The starting design was a 119-residue nanobody that sat against a largely helical face of a bacterial plasmid stabilization protein.

Target sequence: MTRRIVYSPRAREQLTDLYTWIADESGFPDRAENYVTAILDYCDDLATFPFIGVARDDFRPGLRTLGFRKRVVIAFAVTAETVDVLGIYYGGRDYESLIMGEAE

Starting nanobody: QLQLVESGGGLVQPGGSLRLSCEASGSIDGLKLTAWYRQAPGKQRELVAWIYGGEFEYYADSVKGRFTISRDNAKNTVYLQMNSLRPEDTAIYYCAARERYGSDKYYHWGKGTPVTVSS

Numbering is sequential along each chain rather than by an antibody scheme, and residues belong to the binder unless marked as the target's. In CDR2, the aromatic residues W50, Y52, F56 and Y58 covered a patch that included target L15, Y19, V36 and L40. K32 in CDR1 and R100 in CDR3 formed salt bridges with target D44 and D45, respectively. All structures and outcomes described here came from computation, not experiment.

Each candidate was made from, and compared with, the best design so far, called the parent sequence.

## Candidate 1

L33→S + K105→G replaced a CDR1 leucine lying against target E33 and T37 and a CDR3 lysine with no stable contact. With both mutations in place, the nanobody was predicted to bind about as before, and the parent sequence was kept. S33 hydrogen-bonded to target T37 while R98 lost its bond to that residue, possibly an even trade.

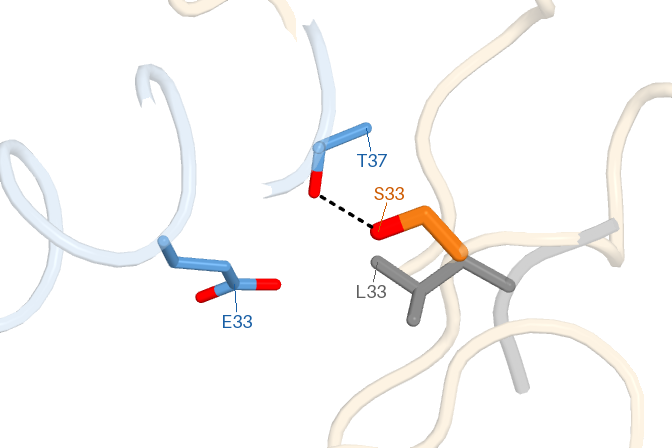
L33→S beside target E33 and T37, with the old side chain gray, the new one orange and target residues blue. In every panel, a dashed line is a polar contact in that particular model; the text counts only contacts that most of the models share.

## Candidate 2

Y52→R + Y58→N removed two CDR2 tyrosines: Y52 had rested on target L40 and hydrogen-bonded to target D41, while Y58 had covered target T16 and Y19. Predicted binding was greatly diminished. No reliable pose emerged, so lost aromatic packing was only a plausible cause.

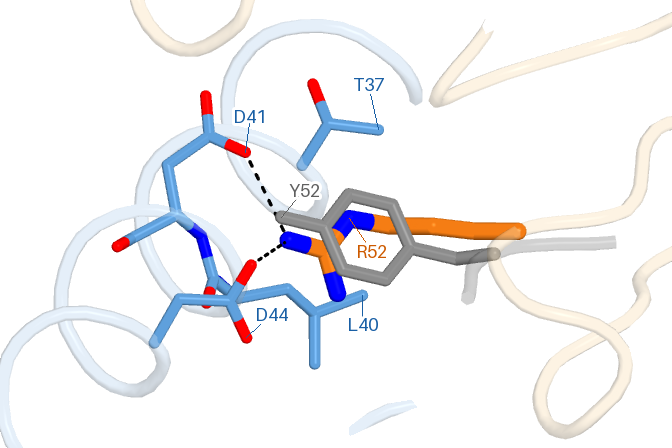
Y52→R with target T37, L40, D41 and D44.

## Candidate 3

F56→W + D104→N enlarged a CDR2 ring nestled among target R12, L15 and L40, and neutralized a CDR3 residue that grazed target N34. For this variant, computed affinity declined. Tryptophan may have been too bulky, but the pose was too uncertain to tell.

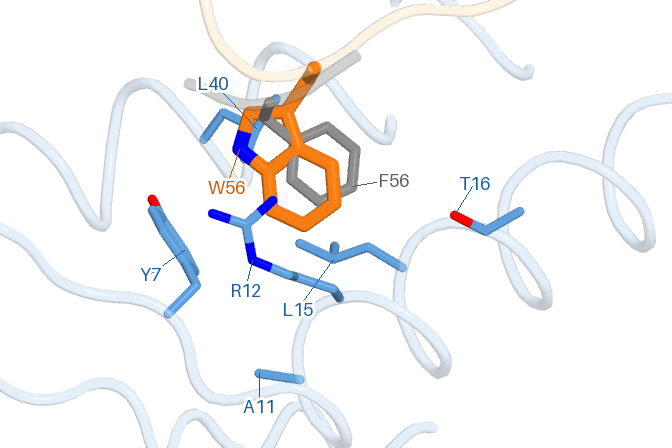
F56→W among target Y7, R12, L15 and L40.

## Candidate 4

W50→K + Y52→H changed the tryptophan covering target Y19, V36 and L40 and the tyrosine bonded to target D41. Predicted affinity fell far below that of the parent sequence. The binder could not be placed confidently, though a charged lysine would presumably suit this nonpolar patch poorly.

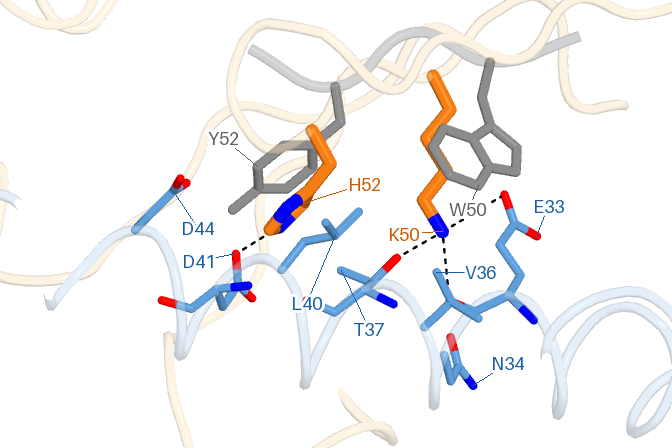
W50→K + Y52→H near target V36, T37, L40 and D41.

## Candidate 5

E55→D + D104→P shortened a CDR2 residue whose backbone bonded to target R12 and replaced the aspartate near target N34. The result was improved predicted binding, and this became the parent sequence. D55 kept the backbone bond, P104 settled against target N34, and target D41 gained a salt bridge from R98 and contacts from Y101. Proline may have steadied CDR3, although neither mutation was tested alone.

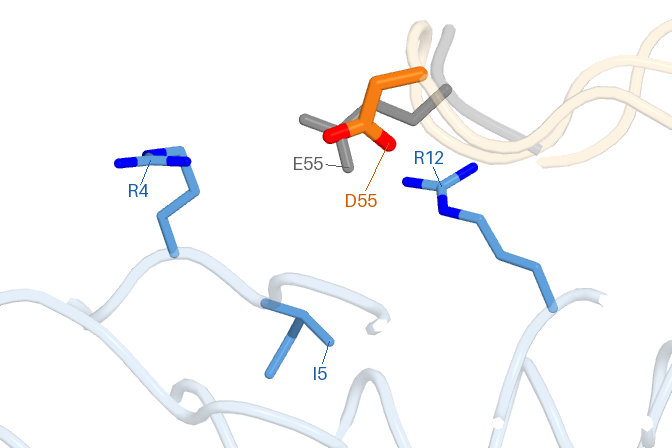
E55→D with target R4, I5 and R12.

## Candidate 6

Y52→D + Y58→P replaced the rings lying on target L40 and D41 and on target T16 and Y19. Once mutated, the nanobody was expected to bind far more loosely. No dependable pose was found; aspartate might have repelled target D41, and proline might have distorted the backbone.

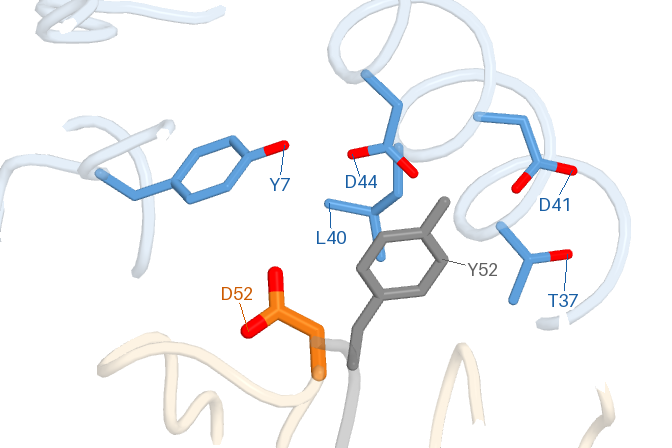
Y52→D near target L40, D41 and D44.

## Candidate 7

K32→V + F56→I exchanged the lysine paired with target D44 and the ring then touching target Y7, R12, L15 and L40. Modelled binding was essentially preserved, and the parent sequence stayed. V32 lost the salt bridge, while I56 kept all those neighbours except target L15. New packing of W50 against target E33 may have helped offset the losses.

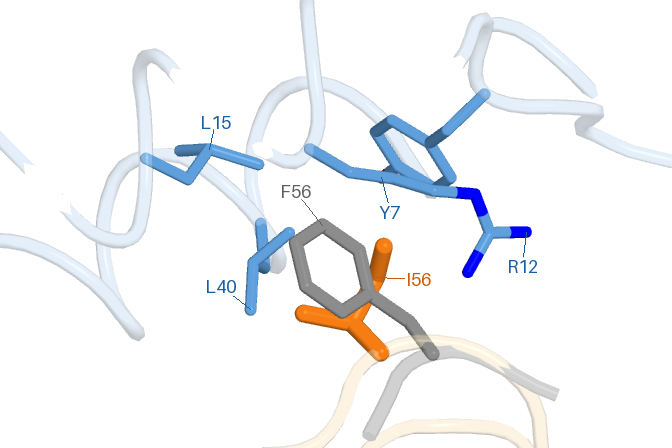
F56→I among target Y7, R12, L15 and L40.

## Candidate 8

Y52→W + F56→L altered two rings that shared target L40, the first also bonding to target D41. For this variant, predicted affinity declined steeply. The pose was unresolved, but hydrophobic character alone seemed insufficient at this pair of positions.

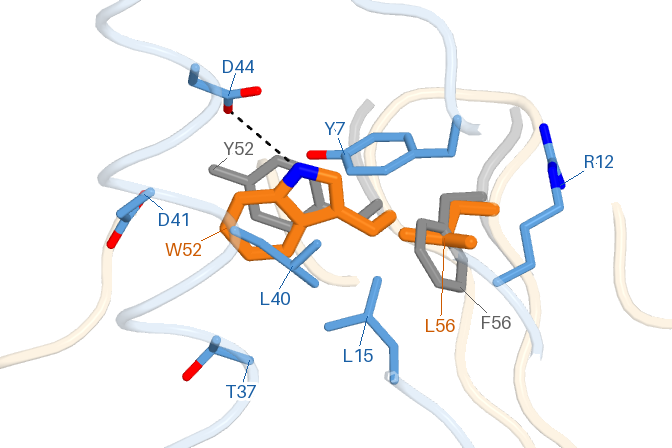
Y52→W + F56→L with target R12, L15, L40 and D41.

## Candidate 9

Y58→I + S103→A changed the tyrosine over target T16 and Y19 and a CDR3 serine without a lasting contact. Computed affinity surpassed that of the parent sequence, and both mutations were carried forward. I58 still rested on target Y19, A103 remained free, and W50 gained packing against target E33. These contacts did not clearly explain the gain.

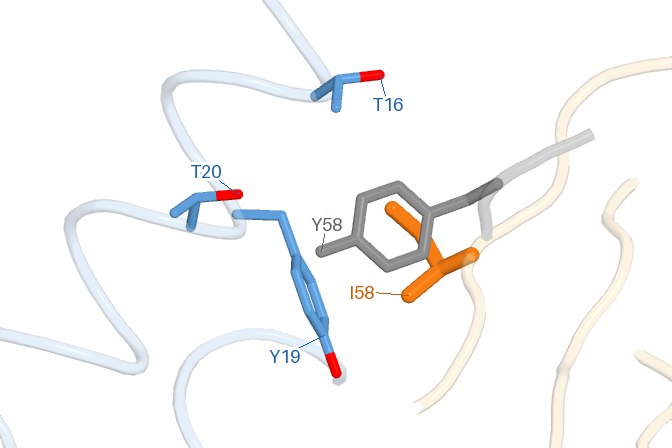
Y58→I beside target T16, Y19 and T20.

## Candidate 10

L33→Q + Y101→G replaced the leucine on target T37 and a CDR3 tyrosine that both packed against and hydrogen-bonded to target D41 and D45. The net prediction was poorer binding. Q33 added a hydrogen bond to target E33, but G101 kept only a backbone bond to target D41. The missing ring probably cost more than the new bond repaid.

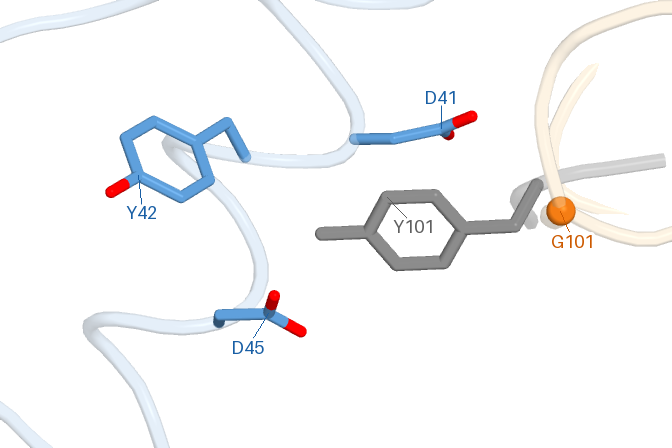
Y101→G with target D41, Y42 and D45.

## Candidate 11

Y52→H + F56→D substituted polar residues for the tyrosine at target D41 and the phenylalanine among target R12, L15 and L40. So altered, the nanobody was predicted to bind much more loosely. There was no trustworthy pose, but burying a carboxylate beside leucines would likely be costly.

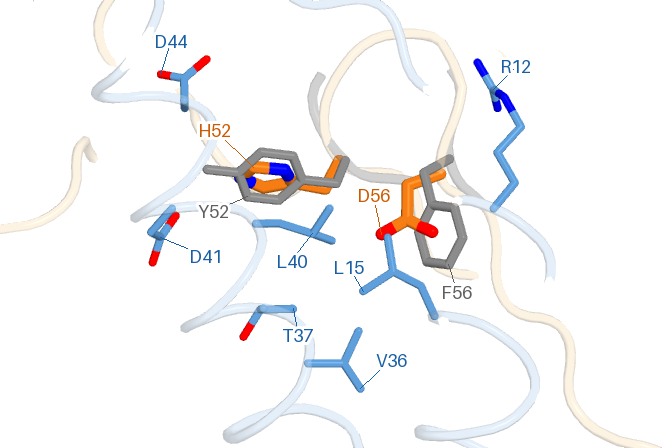
Y52→H + F56→D laid onto the parent's pose, near target R12, L15, L40 and D41.

## Candidate 12

D55→G + Y107→L removed an aspartate that by then formed a salt bridge with target R12 and a CDR3 tyrosine bonded to target E33. Predicted binding was diminished. G55 retained only the backbone bond and L107 made no persistent contact, so either lost polar interaction could have been responsible.

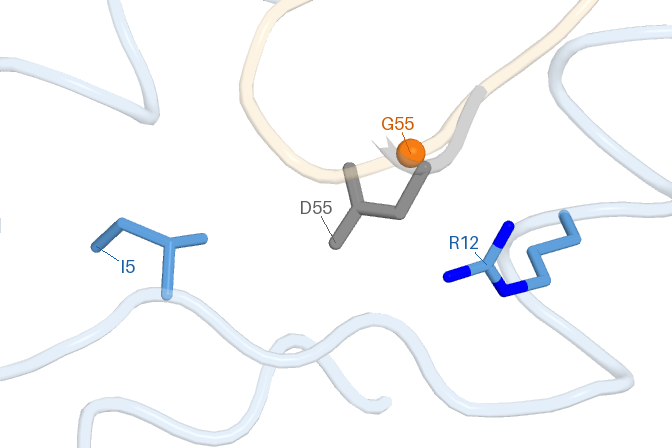
D55→G beside target I5 and R12.

## Candidate 13

L33→S + F56→I shrank the side chains lying on target T37 and on target R12, L15 and L40. For this pair, modelled affinity declined. S33 merely brushed target E33, I56 traded target L15 for target Y7, and K32 switched from target D44 to target D41. W50 also lost packing against target Y19 and T37, which may have loosened the central patch.

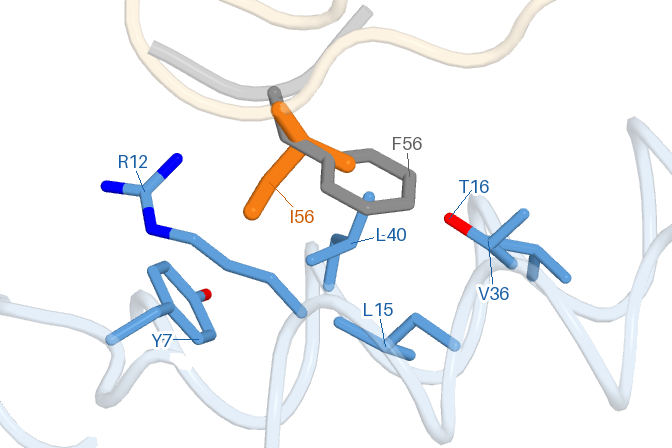
F56→I with target Y7, R12, L15 and L40.

## Candidate 14

Y52→F + Y107→E changed the tyrosines that hydrogen-bonded to target D41 and E33, respectively. Computed affinity dropped far below the parent's. The binder shifted, F52 kept only its packing against target L40, and E107 found no stable partner. This suggested that the Y52 hydroxyl mattered, although placing glutamate near target E33 may also have hurt.

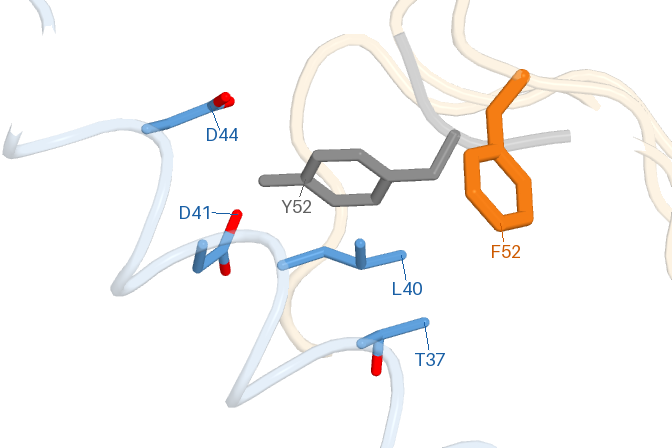
Y52→F near target T37, L40, D41 and D44.

## Candidate 15

L33→S + Y101→G replaced the leucine against target T37 and the tyrosine across target D41 and D45. The outcome was much poorer predicted binding. S33 bonded to target E33 and G101 kept its backbone bond, but R98 lost its links to target T37 and D41. Candidate 10 differed only in having Q33, which still packed against target T37 and may thereby have limited the damage.

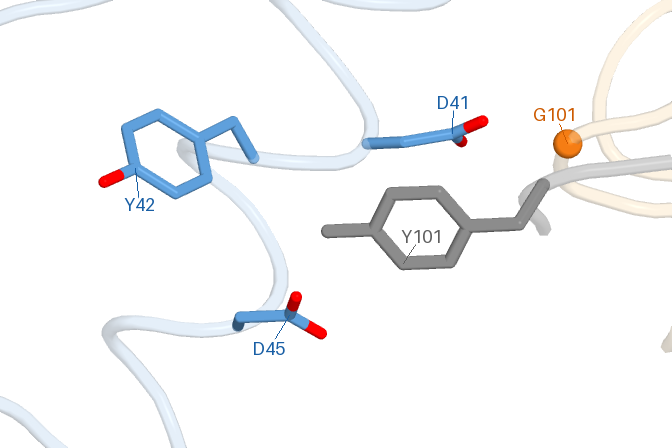
Y101→G beside target D41, Y42 and D45.

## Candidate 16

R98→A + Y101→N altered the CDR3 arginine linked to target T37 and D41 and the tyrosine spanning target D41 and D45. With these mutations, the nanobody was expected to bind far more weakly. A98 lost steady contact and N101 only skimmed target D41, probably weakening the loop's hold on the acidic helix.

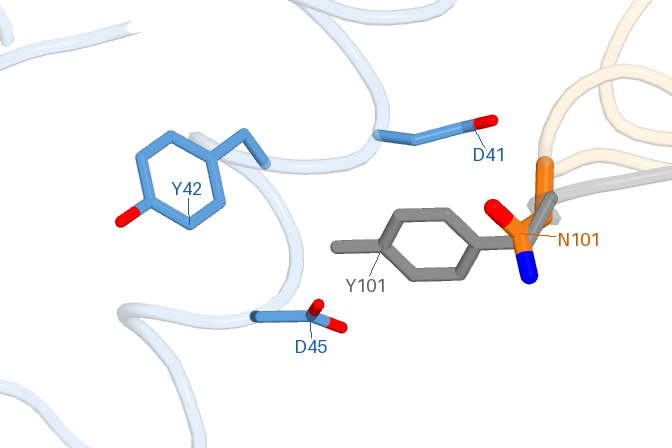
Y101→N with target D41, Y42 and D45.

## Candidate 17

Y52→L + Y101→D replaced two tyrosines that both hydrogen-bonded to target D41. Computed binding was sharply diminished. No pose could be assigned with confidence, but a leucine side chain cannot form such bonds, and aspartate would have faced like charges.

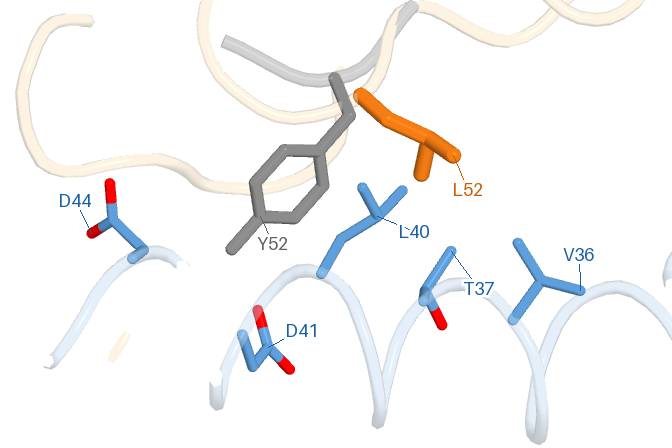
Y52→L laid onto the parent's pose, near target T37, L40 and D41.

## Candidate 18

F56→I + E57→A changed the ring among target R12, L15 and L40 and an adjacent glutamate with no regular partner. For this variant, predicted affinity improved, and both mutations were kept. I56 retained those neighbours and added target Y7, while A57 lightly touched target T16. Framework D61 came near target D24, a potentially unfavorable pairing of like charges. Because F56→I had brought no gain in candidates 7 and 13, its value probably depended on context, or the benefit came from removing the glutamate.

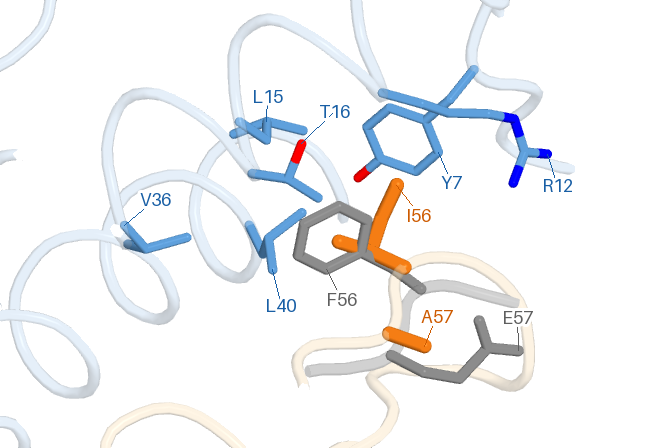
F56→I + E57→A with target Y7, R12, L15, T16 and L40.

## The resulting design

Candidate 18 was the best overall, with a confidently modelled interface and far better predicted binding than the start. It carried E55→D + F56→I + E57→A + Y58→I + S103→A + D104→P.

Final sequence: QLQLVESGGGLVQPGGSLRLSCEASGSIDGLKLTAWYRQAPGKQRELVAWIYGGDIAIYADSVKGRFTISRDNAKNTVYLQMNSLRPEDTAIYYCAARERYGAPKYYHWGKGTPVTVSS

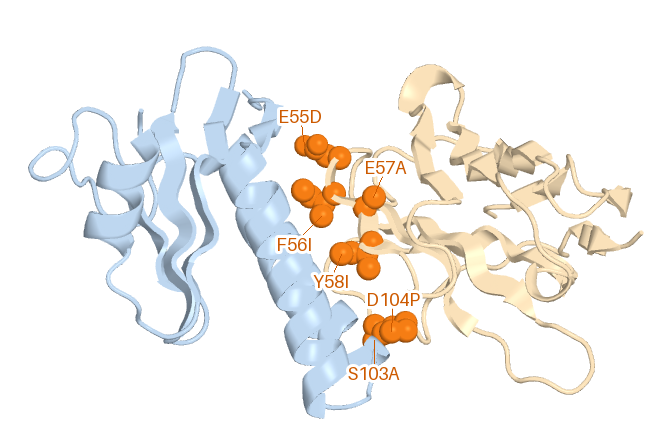
The final complex, with the target pale blue, the binder pale orange and the side chains that differ from the start as orange spheres.

The predictions favored a binder that covered the target's nonpolar patch with W50 and with hydrophobic residues at positions 56 and 58, where isoleucine sufficed. They favored tyrosines at 52 and 101, combining packing with hydrogen bonds around target D41 and D45, and the basic residues K32, R98 and R100 along the acidic helix, although K32 appeared replaceable. At the edges, the preferred design had L33 against target T37, D55 paired with target R12, P104 on target N34 and Y107 bonded to target E33.

Because mutations came in pairs, these individual roles remained inferences. Still, every candidate that replaced Y52 was predicted to bind far worse, and every one that replaced Y101 also lost ground. The predictions thus argued against removing either tyrosine and, more tentatively, against a charge at position 50 or 56 or a larger ring at 56.